# Mutating a minibinder against phenylalanyl-tRNA synthetase subunit alpha

The target is phenylalanyl-tRNA synthetase subunit alpha from Bacteroidota, possibly just one domain of it. The binder is a 66-residue miniprotein.

Target sequence: MRKDIEIPTVEGVDIAAVLEWNEEFMQNTWYAYLFNNTDKDMEAILIVSQASGIIDGEERATGSFRHAFPKLAPKESQKIELFDEAVFQLNNHFFLTFFTDAKLHDKAFTFPANSVSEDKLIELENSDKKGVLAL

Starting binder: QKFIEELYYSLRPELIKIVARLYETSQANGGEPNAIDDELYQKFLKVARIFRPVQKLYEELQAAAQ

The two are predicted to dock like this:
């Protein structure tokens, strides 16, 4: 049993790489989405994303991208940003800060390098969307 | 402890207000990535750094008062 785990994380709050049809581009396009699969509102949401890694022996990194959302209702999802396939070769980190039940929570998510691809899509809980869950 | 409760309840709405303002400014700038106000974002980080240990202590005091 996992008796040494003392720090609770909020279950049901996830980030996924979602593949969906984009009418403007006339093609399937990847987006990062935040999912609130809890019974509570998420409030004062702040997300910071960044990517880093090694491509062809050289260190590569993006800058940080920051997003703020005032609220996300239970069982709803929020599109965060376009998820450019060019960065899938990097480790992609998302750092989430939010309030639920009047408490401030932090949660970190990672898409390891080369973990996002169409052959890894799954059906996402409480959603018609298909995606790859971050770790 | 009444001081910890007062601090908890004063900082929490400040953090919520900061994020609401960050969202408002990002929408005024077209909703693009990194459209949020950097100075206000840094203020959020500073207040949150103070708030996290206060929240932890507040929760411990509330549990002990059961």
């Amino acid at each position: 049993m996992r008796k040494d785990i003392e720090i609770p994380t909020v279950e049901g709050v996830d980030i996924a790489a979602v593949l969906e049809w984009n009418e403007e581009f006339m093609q399937n396009t990847w987006y990062a989405y935040l999912f609130n699969n809890t019974d509570k509102d998420m409030e004062a949401i702040l997300i910071v994303s960044q990517a880093s890694g090694i491509i062809d022996g050289e260190e590569r990194a993006t800058g940080s991208f920051r997003h703020a959302f005032p609220k996300l209702a239970p069982k709803e999802s929020q599109k965060i940003e376009l998820f450019d396939e060019a960065v899938f070769q990097l480790n992609n980190h998302f750092f989430l800060t939010f309030f639920t039940d009047a408490k401030l929570h932090d949660k970190a998510f990672t898409f390891p390098a080369n973990s996002v691809s169409e052959d890894k899509l799954i059906e996402l809980e409480n959603s018609d969307k298909k995606g790859v869950l971050a770790l | 402890q009444k001081f910890i409760e007062e601090l908890y309840y004063s900082l929490r709405p400040e953090l919520i207000k900061i994020v609401a303002r960050l969202y408002e400014t990002s929408q005024a700038n077209g909703g693009e990535p990194n459209a949020i106000d950097d100075e206000l974002y840094q203020k959020f980080l500073k207040v949150a750094r103070i708030f996290r240990p206060v929240q932890k202590l507040y929760e411990e005091l509330q549990a002990a008062a059961q």

The site spans target strands bearing L46, V48, R66, A68, T97, F99, K103, L104 and D106, and loops bearing I5, I7, A44, P70 and A102. The binder meets it with two helices and their connecting loop.

All structures and changes in binding here come from computation, not experiment. Each round mutates the working design, the best binder so far, and is judged against it.

## Round 1: L15A + R52K

What happens with alanine at 15 in helix 1 and lysine at 52 in helix 2?

Result: The predicted loss is large, and no reliable pose emerges. Binder L15 normally rests on target F99, while R52 touches target L104 and forms a salt bridge with D106. Alanine removes hydrophobic bulk, and lysine keeps the charge but changes its geometry. Either could be responsible.

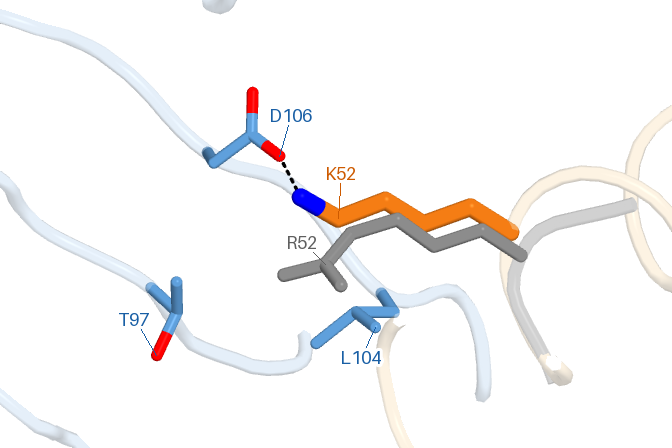
R52K beside target T97, L104 and D106, with the old side chain gray, the new one orange and target residues blue. In every panel, a dashed line is a polar contact in that particular model; the description keeps to bonds found in a majority of the models.

## Round 2: Y8W + Y23H

How do different rings fare at these helix 1 positions?

Result: The pair is predicted to be neutral, and the working design stays. Binder Y8 hydrogen-bonds to the backbone of target A102, which W8 only grazes. H23 keeps tyrosine's packing on target A68 and P70 and adds a hydrogen bond to the A68 backbone. The effects may cancel, or both may be small.

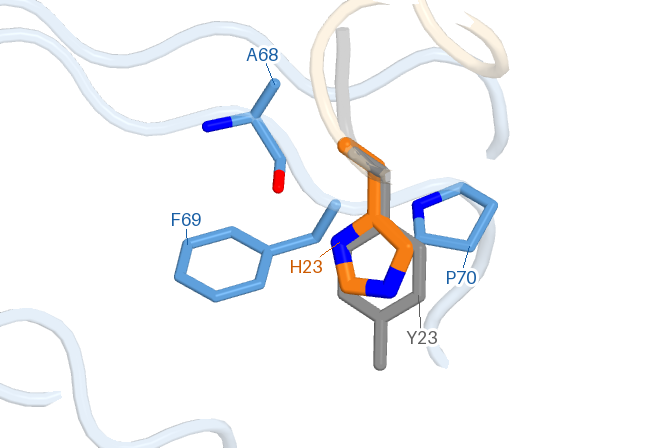
Y23H with target A68, F69 and P70.

## Round 3: Y41R + F51Y

What follows from adding a charge and a hydroxyl to helix 2?

Result: Predicted affinity is lower. Binder Y41 lies across target L46, V48 and R66, whereas arginine loses L46 and V48 and brings positive charge near R66. Y51 still packs on target F99 and L104 and gains a hydrogen bond to the A102 backbone. Contacts also shift elsewhere, but Y41R looks the likelier cause.

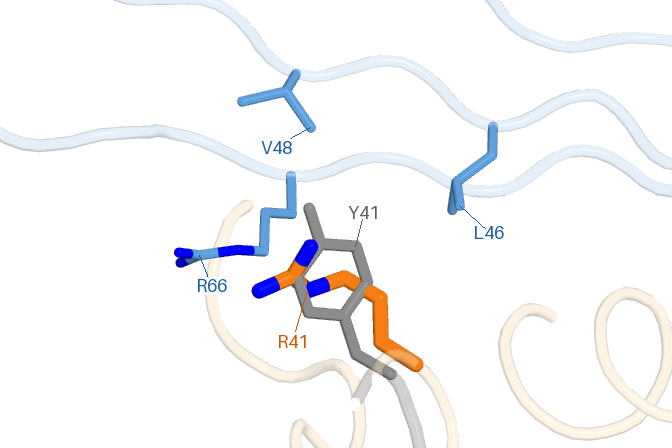
Y41R with target L46, V48 and R66.

## Round 4: Y8R + E59L

What do arginine in helix 1 and leucine in helix 2 bring?

Result: This combination is predicted to be beneficial and becomes the working design. Binder R8 preserves the hydrogen bond to the target A102 backbone. L59 gives up glutamate's salt bridge with target K103 but packs against K103 and I7, and binder Y23 now reaches target F69. Nonpolar contact may outweigh the lost charge pair, though neither mutation is tested alone.

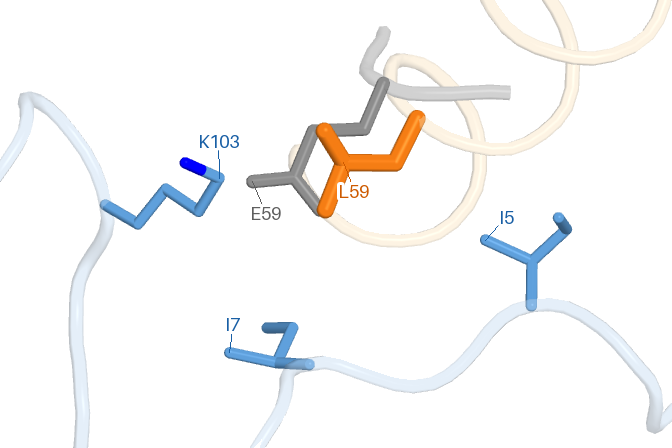
E59L with target I5, I7 and K103.

## Round 5: P33Y + A63I

How do bulkier residues in the loop and late in helix 2 fare?

Result: Both are predicted to be tolerated together, without a gain, and neither is kept. Binder P33 touches target F65 and H67, Y33 only F65. Position 63 meets target I5 either way. Binder N34 loses F65 and its hydrogen bonds to the target S64 and R66 backbone, suggesting that these contacts are dispensable.

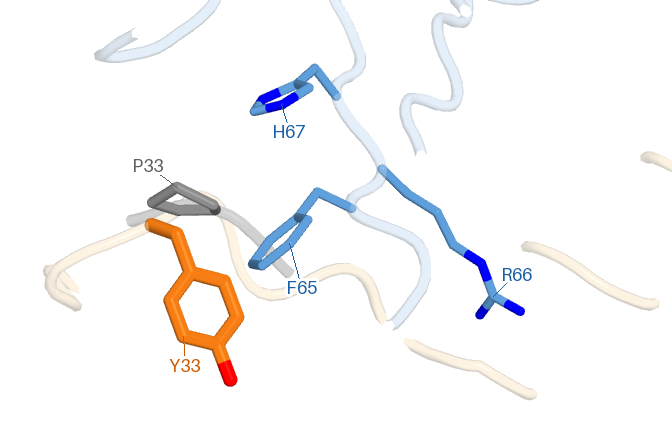
P33Y with target F65, R66 and H67.

## Round 6: P33T + F51L

What about threonine in the loop and leucine in helix 2?

Result: The mutations are predicted to be deleterious. Binder T33 keeps target H67 but loses F65. N34 again loses its hydrogen bonds, which passed without net cost in round 5. L51 still touches target F99 and L104, but may fill that space less well than an aromatic ring.

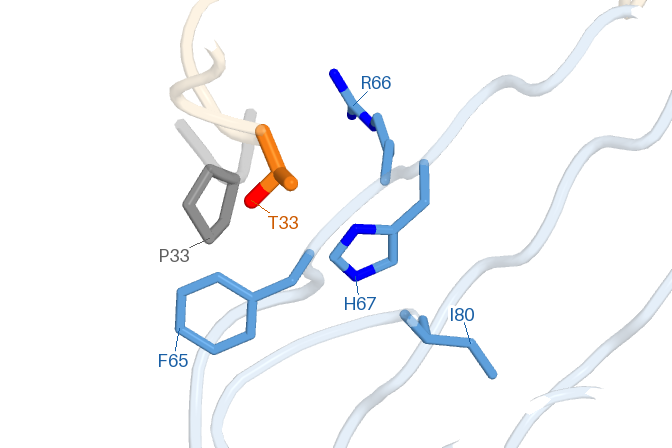
P33T with target F65, R66, H67 and I80.

## Round 7: Y23F + Y41R

What if a tyrosine in each helix is replaced?

Result: Predicted affinity is much lower, with no dependable pose. Binder Y23 covers target A68, F69 and P70, and phenylalanine removes only its hydroxyl. Y41R, shared with round 3, is more suspect because it swaps the ring over target L46 and V48 for a charge like that of R66.

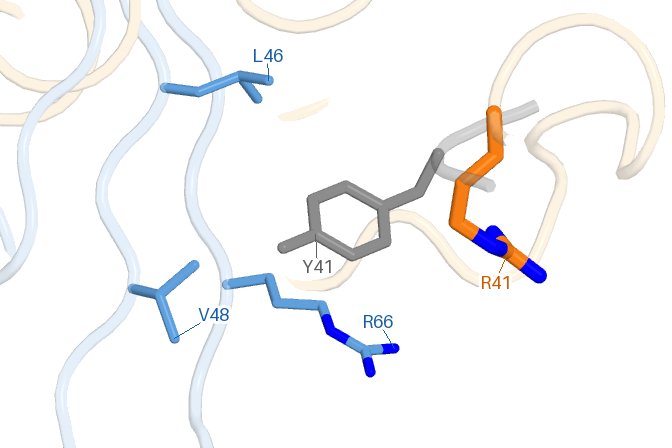
Y41R overlaid on the earlier design's pose, with target L46, V48 and R66.

## Round 8: Y41F + R52F

How does helix 2 respond to phenylalanine at both positions?

Result: A large loss is predicted, and the binder's placement is uncertain. Binder F41 retains the ring that lay on target L46, V48 and R66, minus the hydroxyl. F52 cannot form arginine's salt bridge with target D106. That is the more drastic change, but the hydroxyl could matter too.

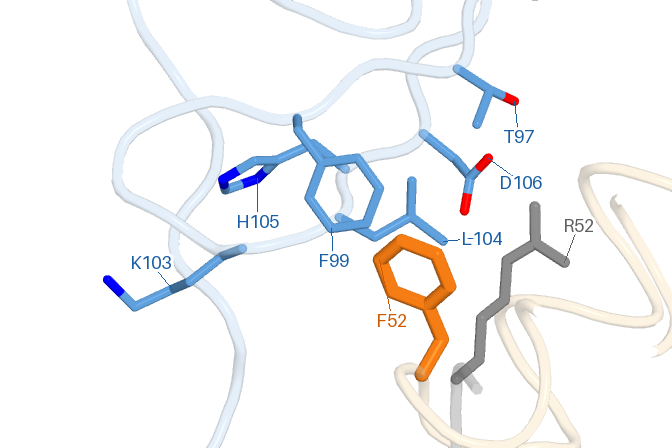
R52F overlaid on the earlier design's pose, with target T97, F99, K103, L104, H105 and D106.

## Round 9: Y41P + Q42F

What do proline and phenylalanine do side by side in helix 2?

Result: They are predicted to be severely damaging, leaving no trustworthy pose. Binder Q42 only brushes target R66, whereas Y41 packs on L46, V48 and R66. Proline removes that ring and, lacking a backbone NH, probably distorts the helix.

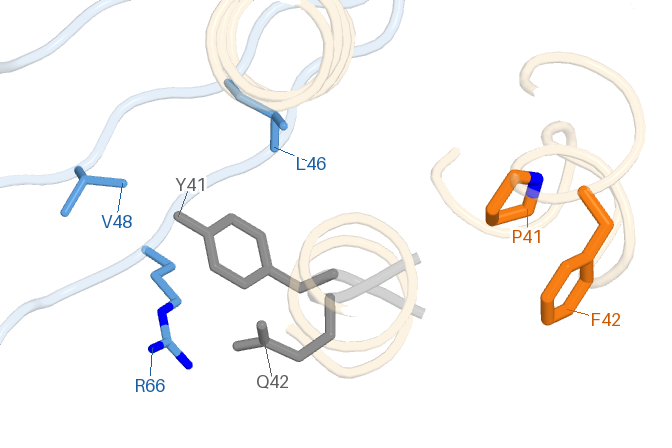
Y41P + Q42F overlaid on the earlier design's pose, with target L46, V48 and R66.

## Round 10: F51I + Q55S

What happens with smaller side chains a turn apart in helix 2?

Result: Predicted affinity falls sharply, and no convincing complex forms. Binder F51 sits on target F99 and L104. Q55 packs on target I7, K103 and L104 and hydrogen-bonds to the L104 backbone. Serine is probably too short for this, and isoleucine lacks the ring's broad face.

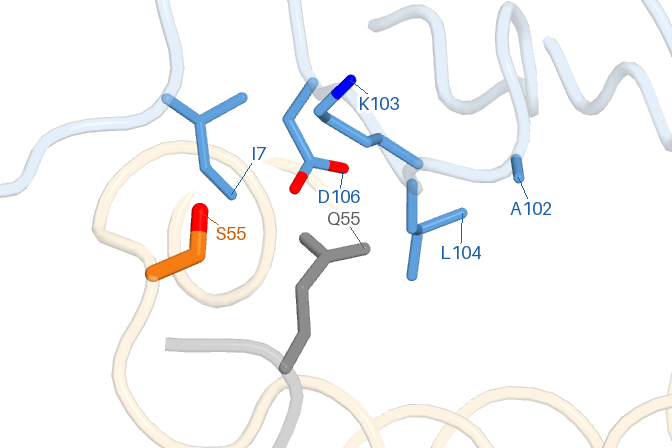
Q55S overlaid on the earlier design's pose, with target I7, A102, K103, L104 and D106.

## Round 11: V19L + A63T

What comes of slightly larger residues in each helix?

Result: The outcome is a large predicted loss. Binder L19 keeps valine's contacts with target A44 and L46 and adds F99, while T63, like alanine, touches target I5. The contacts do not explain the loss, though crowding at 19 is possible.

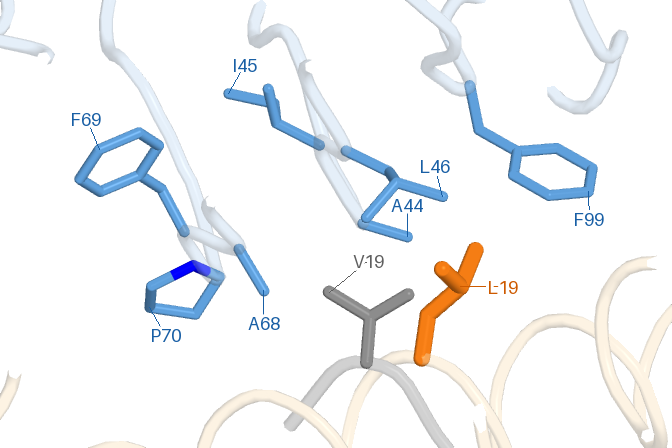
V19L with target A44, I45, L46, A68, F69, P70 and F99.

## Round 12: L22M + I36M

How does a methionine in each helix fare?

Result: The pair is predicted to be advantageous and becomes the working design. Binder L22 scarcely reaches target L46 and A68, while the longer, flexible M22 packs on both. M36 loses isoleucine's steady contact with target R66, and binder N34 loses its hold on target S64, F65 and R66. The new packing at 22 is the likelier source of the gain.

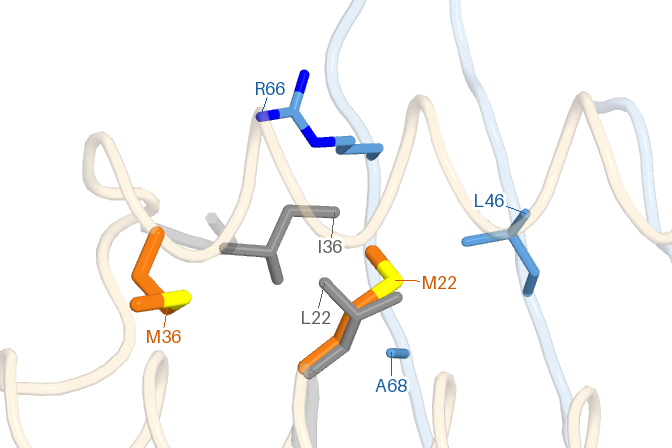
L22M + I36M with target L46, R66 and A68.

## Round 13: R12N + E60F

What if a charge is removed from each helix?

Result: The change is predicted to be strongly deleterious, with no credible pose. Binder R12 lies against target F99 and A102, a reach asparagine may lack. E60 touches target I5 near the like-charged D4. Phenylalanine would remove that repulsion but adds bulk, so either mutation could contribute.

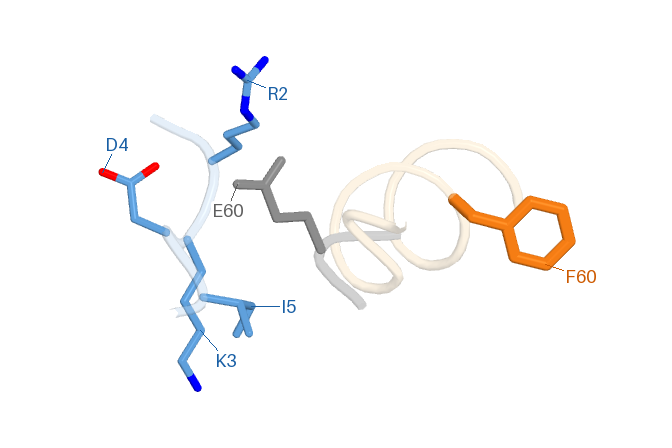
E60F overlaid on the earlier design's pose, with target R2, K3, D4 and I5.

## Round 14: Q1N + E6N

What does asparagine do at the N-terminus and early in helix 1?

Result: Predicted affinity is about the same, and the working design stands. Neither position holds a steady target contact before or after. Elsewhere, binder R12 pairs with target E43 and binder L59 regains target K103, without evident benefit.

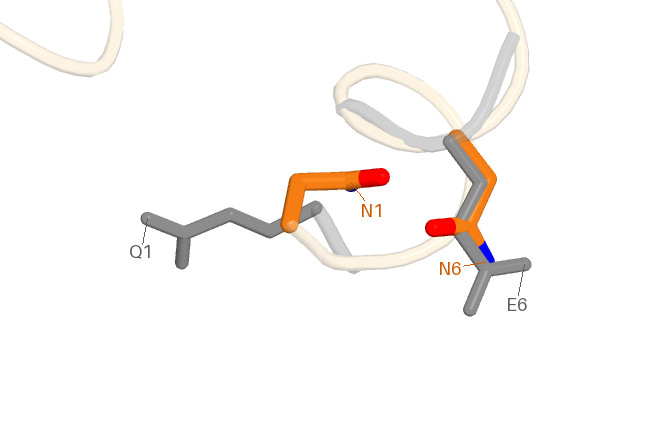
Q1N + E6N, with no target residue close enough to draw.

## Round 15: Y9E + S26A

How do glutamate and alanine fare in helix 1?

Result: They are predicted to be neutral and are not kept. Neither the old nor the new side chains steadily touch the target, which probably explains why even a new charge is tolerated.

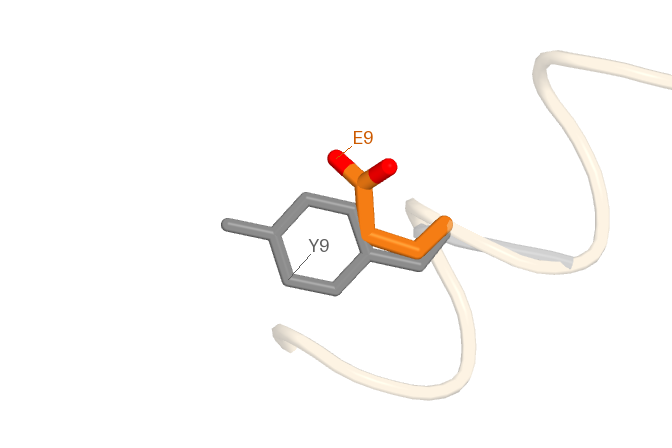
Y9E, with no target residue close enough to draw.

## Round 16: D37N + F44H

What follows from an amide and an imidazole in helix 2?

Result: This is a predicted loss. Binder D37 only skims target R66, and N37 makes no steady contact. F44 packs on target L46 and T97, but the smaller, more polar H44 keeps only L46. Reduced packing may be the cause, as may the lost negative charge near R66.

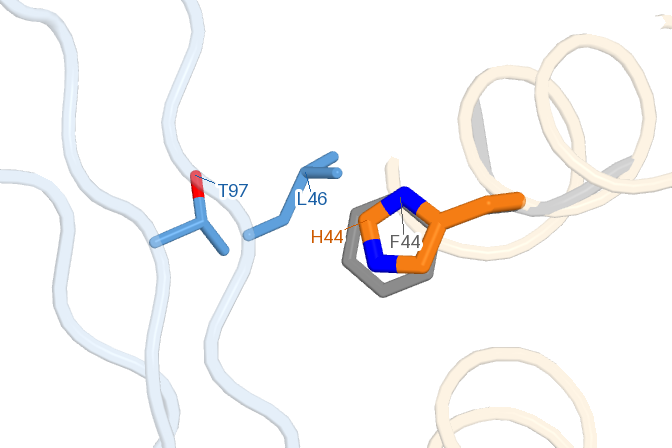
F44H with target L46 and T97.

## Round 17: R12A + R52Q

What happens when an arginine in each helix is replaced?

Result: The pair is predicted to be very damaging. Binder A12 keeps target F99 but loses A102. Q52 loses the salt bridge, only grazing target D106 and L104. Every variant altering either arginine has a large predicted loss, although neither is ever changed alone.

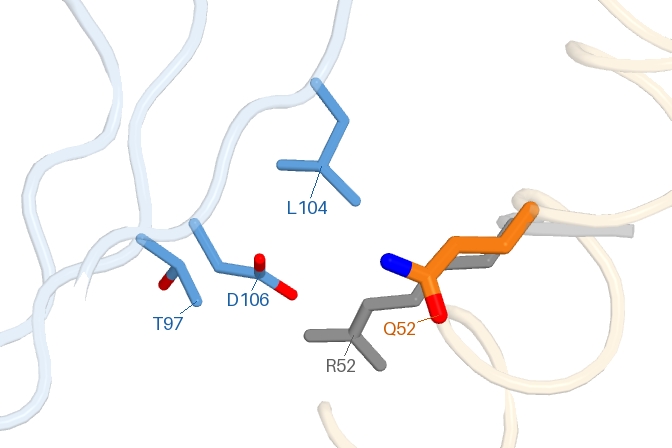
R52Q with target T97, L104 and D106.

## The final design

The best design comes from round 12 and carries Y8R + L22M + I36M + E59L. Its predicted gain over the start is large, and its interface is modelled with confidence.

Final binder: QKFIEELRYSLRPELIKIVARMYETSQANGGEPNAMDDELYQKFLKVARIFRPVQKLYLELQAAAQ

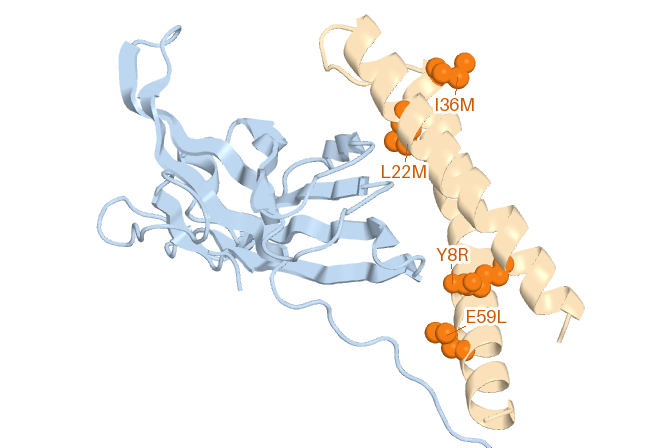
The final complex, with the target pale blue, the binder pale orange and side chains that differ from the start as orange spheres.

## What this target wants

Because mutations come in pairs, preferences at single positions are inferences. The predictions favor broad nonpolar coverage, with binder L15, I16 and F51 on target F99, and binder Y41, F44 and M22 around target L46. They also favor keeping valine at 19 against target A44, and a ring at 23 over target A68 and P70.

Among polar contacts, the favored design pairs binder R52 with target D106, and binder D38 (never varied) with target R66. Binder R8 and Q55 hydrogen-bond to the target backbone at A102 and L104, and the long R12 lies along target F99 and A102. Leucine at 59 accompanies a predicted gain, though it has no steady contact in the final model.

Binder positions 1, 6, 9 and 26 appear permissive, and N34's hydrogen bonds expendable. The predictions argue against positive charge or proline at 41, replacing R12 or R52, enlarging V19, and shrinking the side chains at 15, 44, 51 or 55.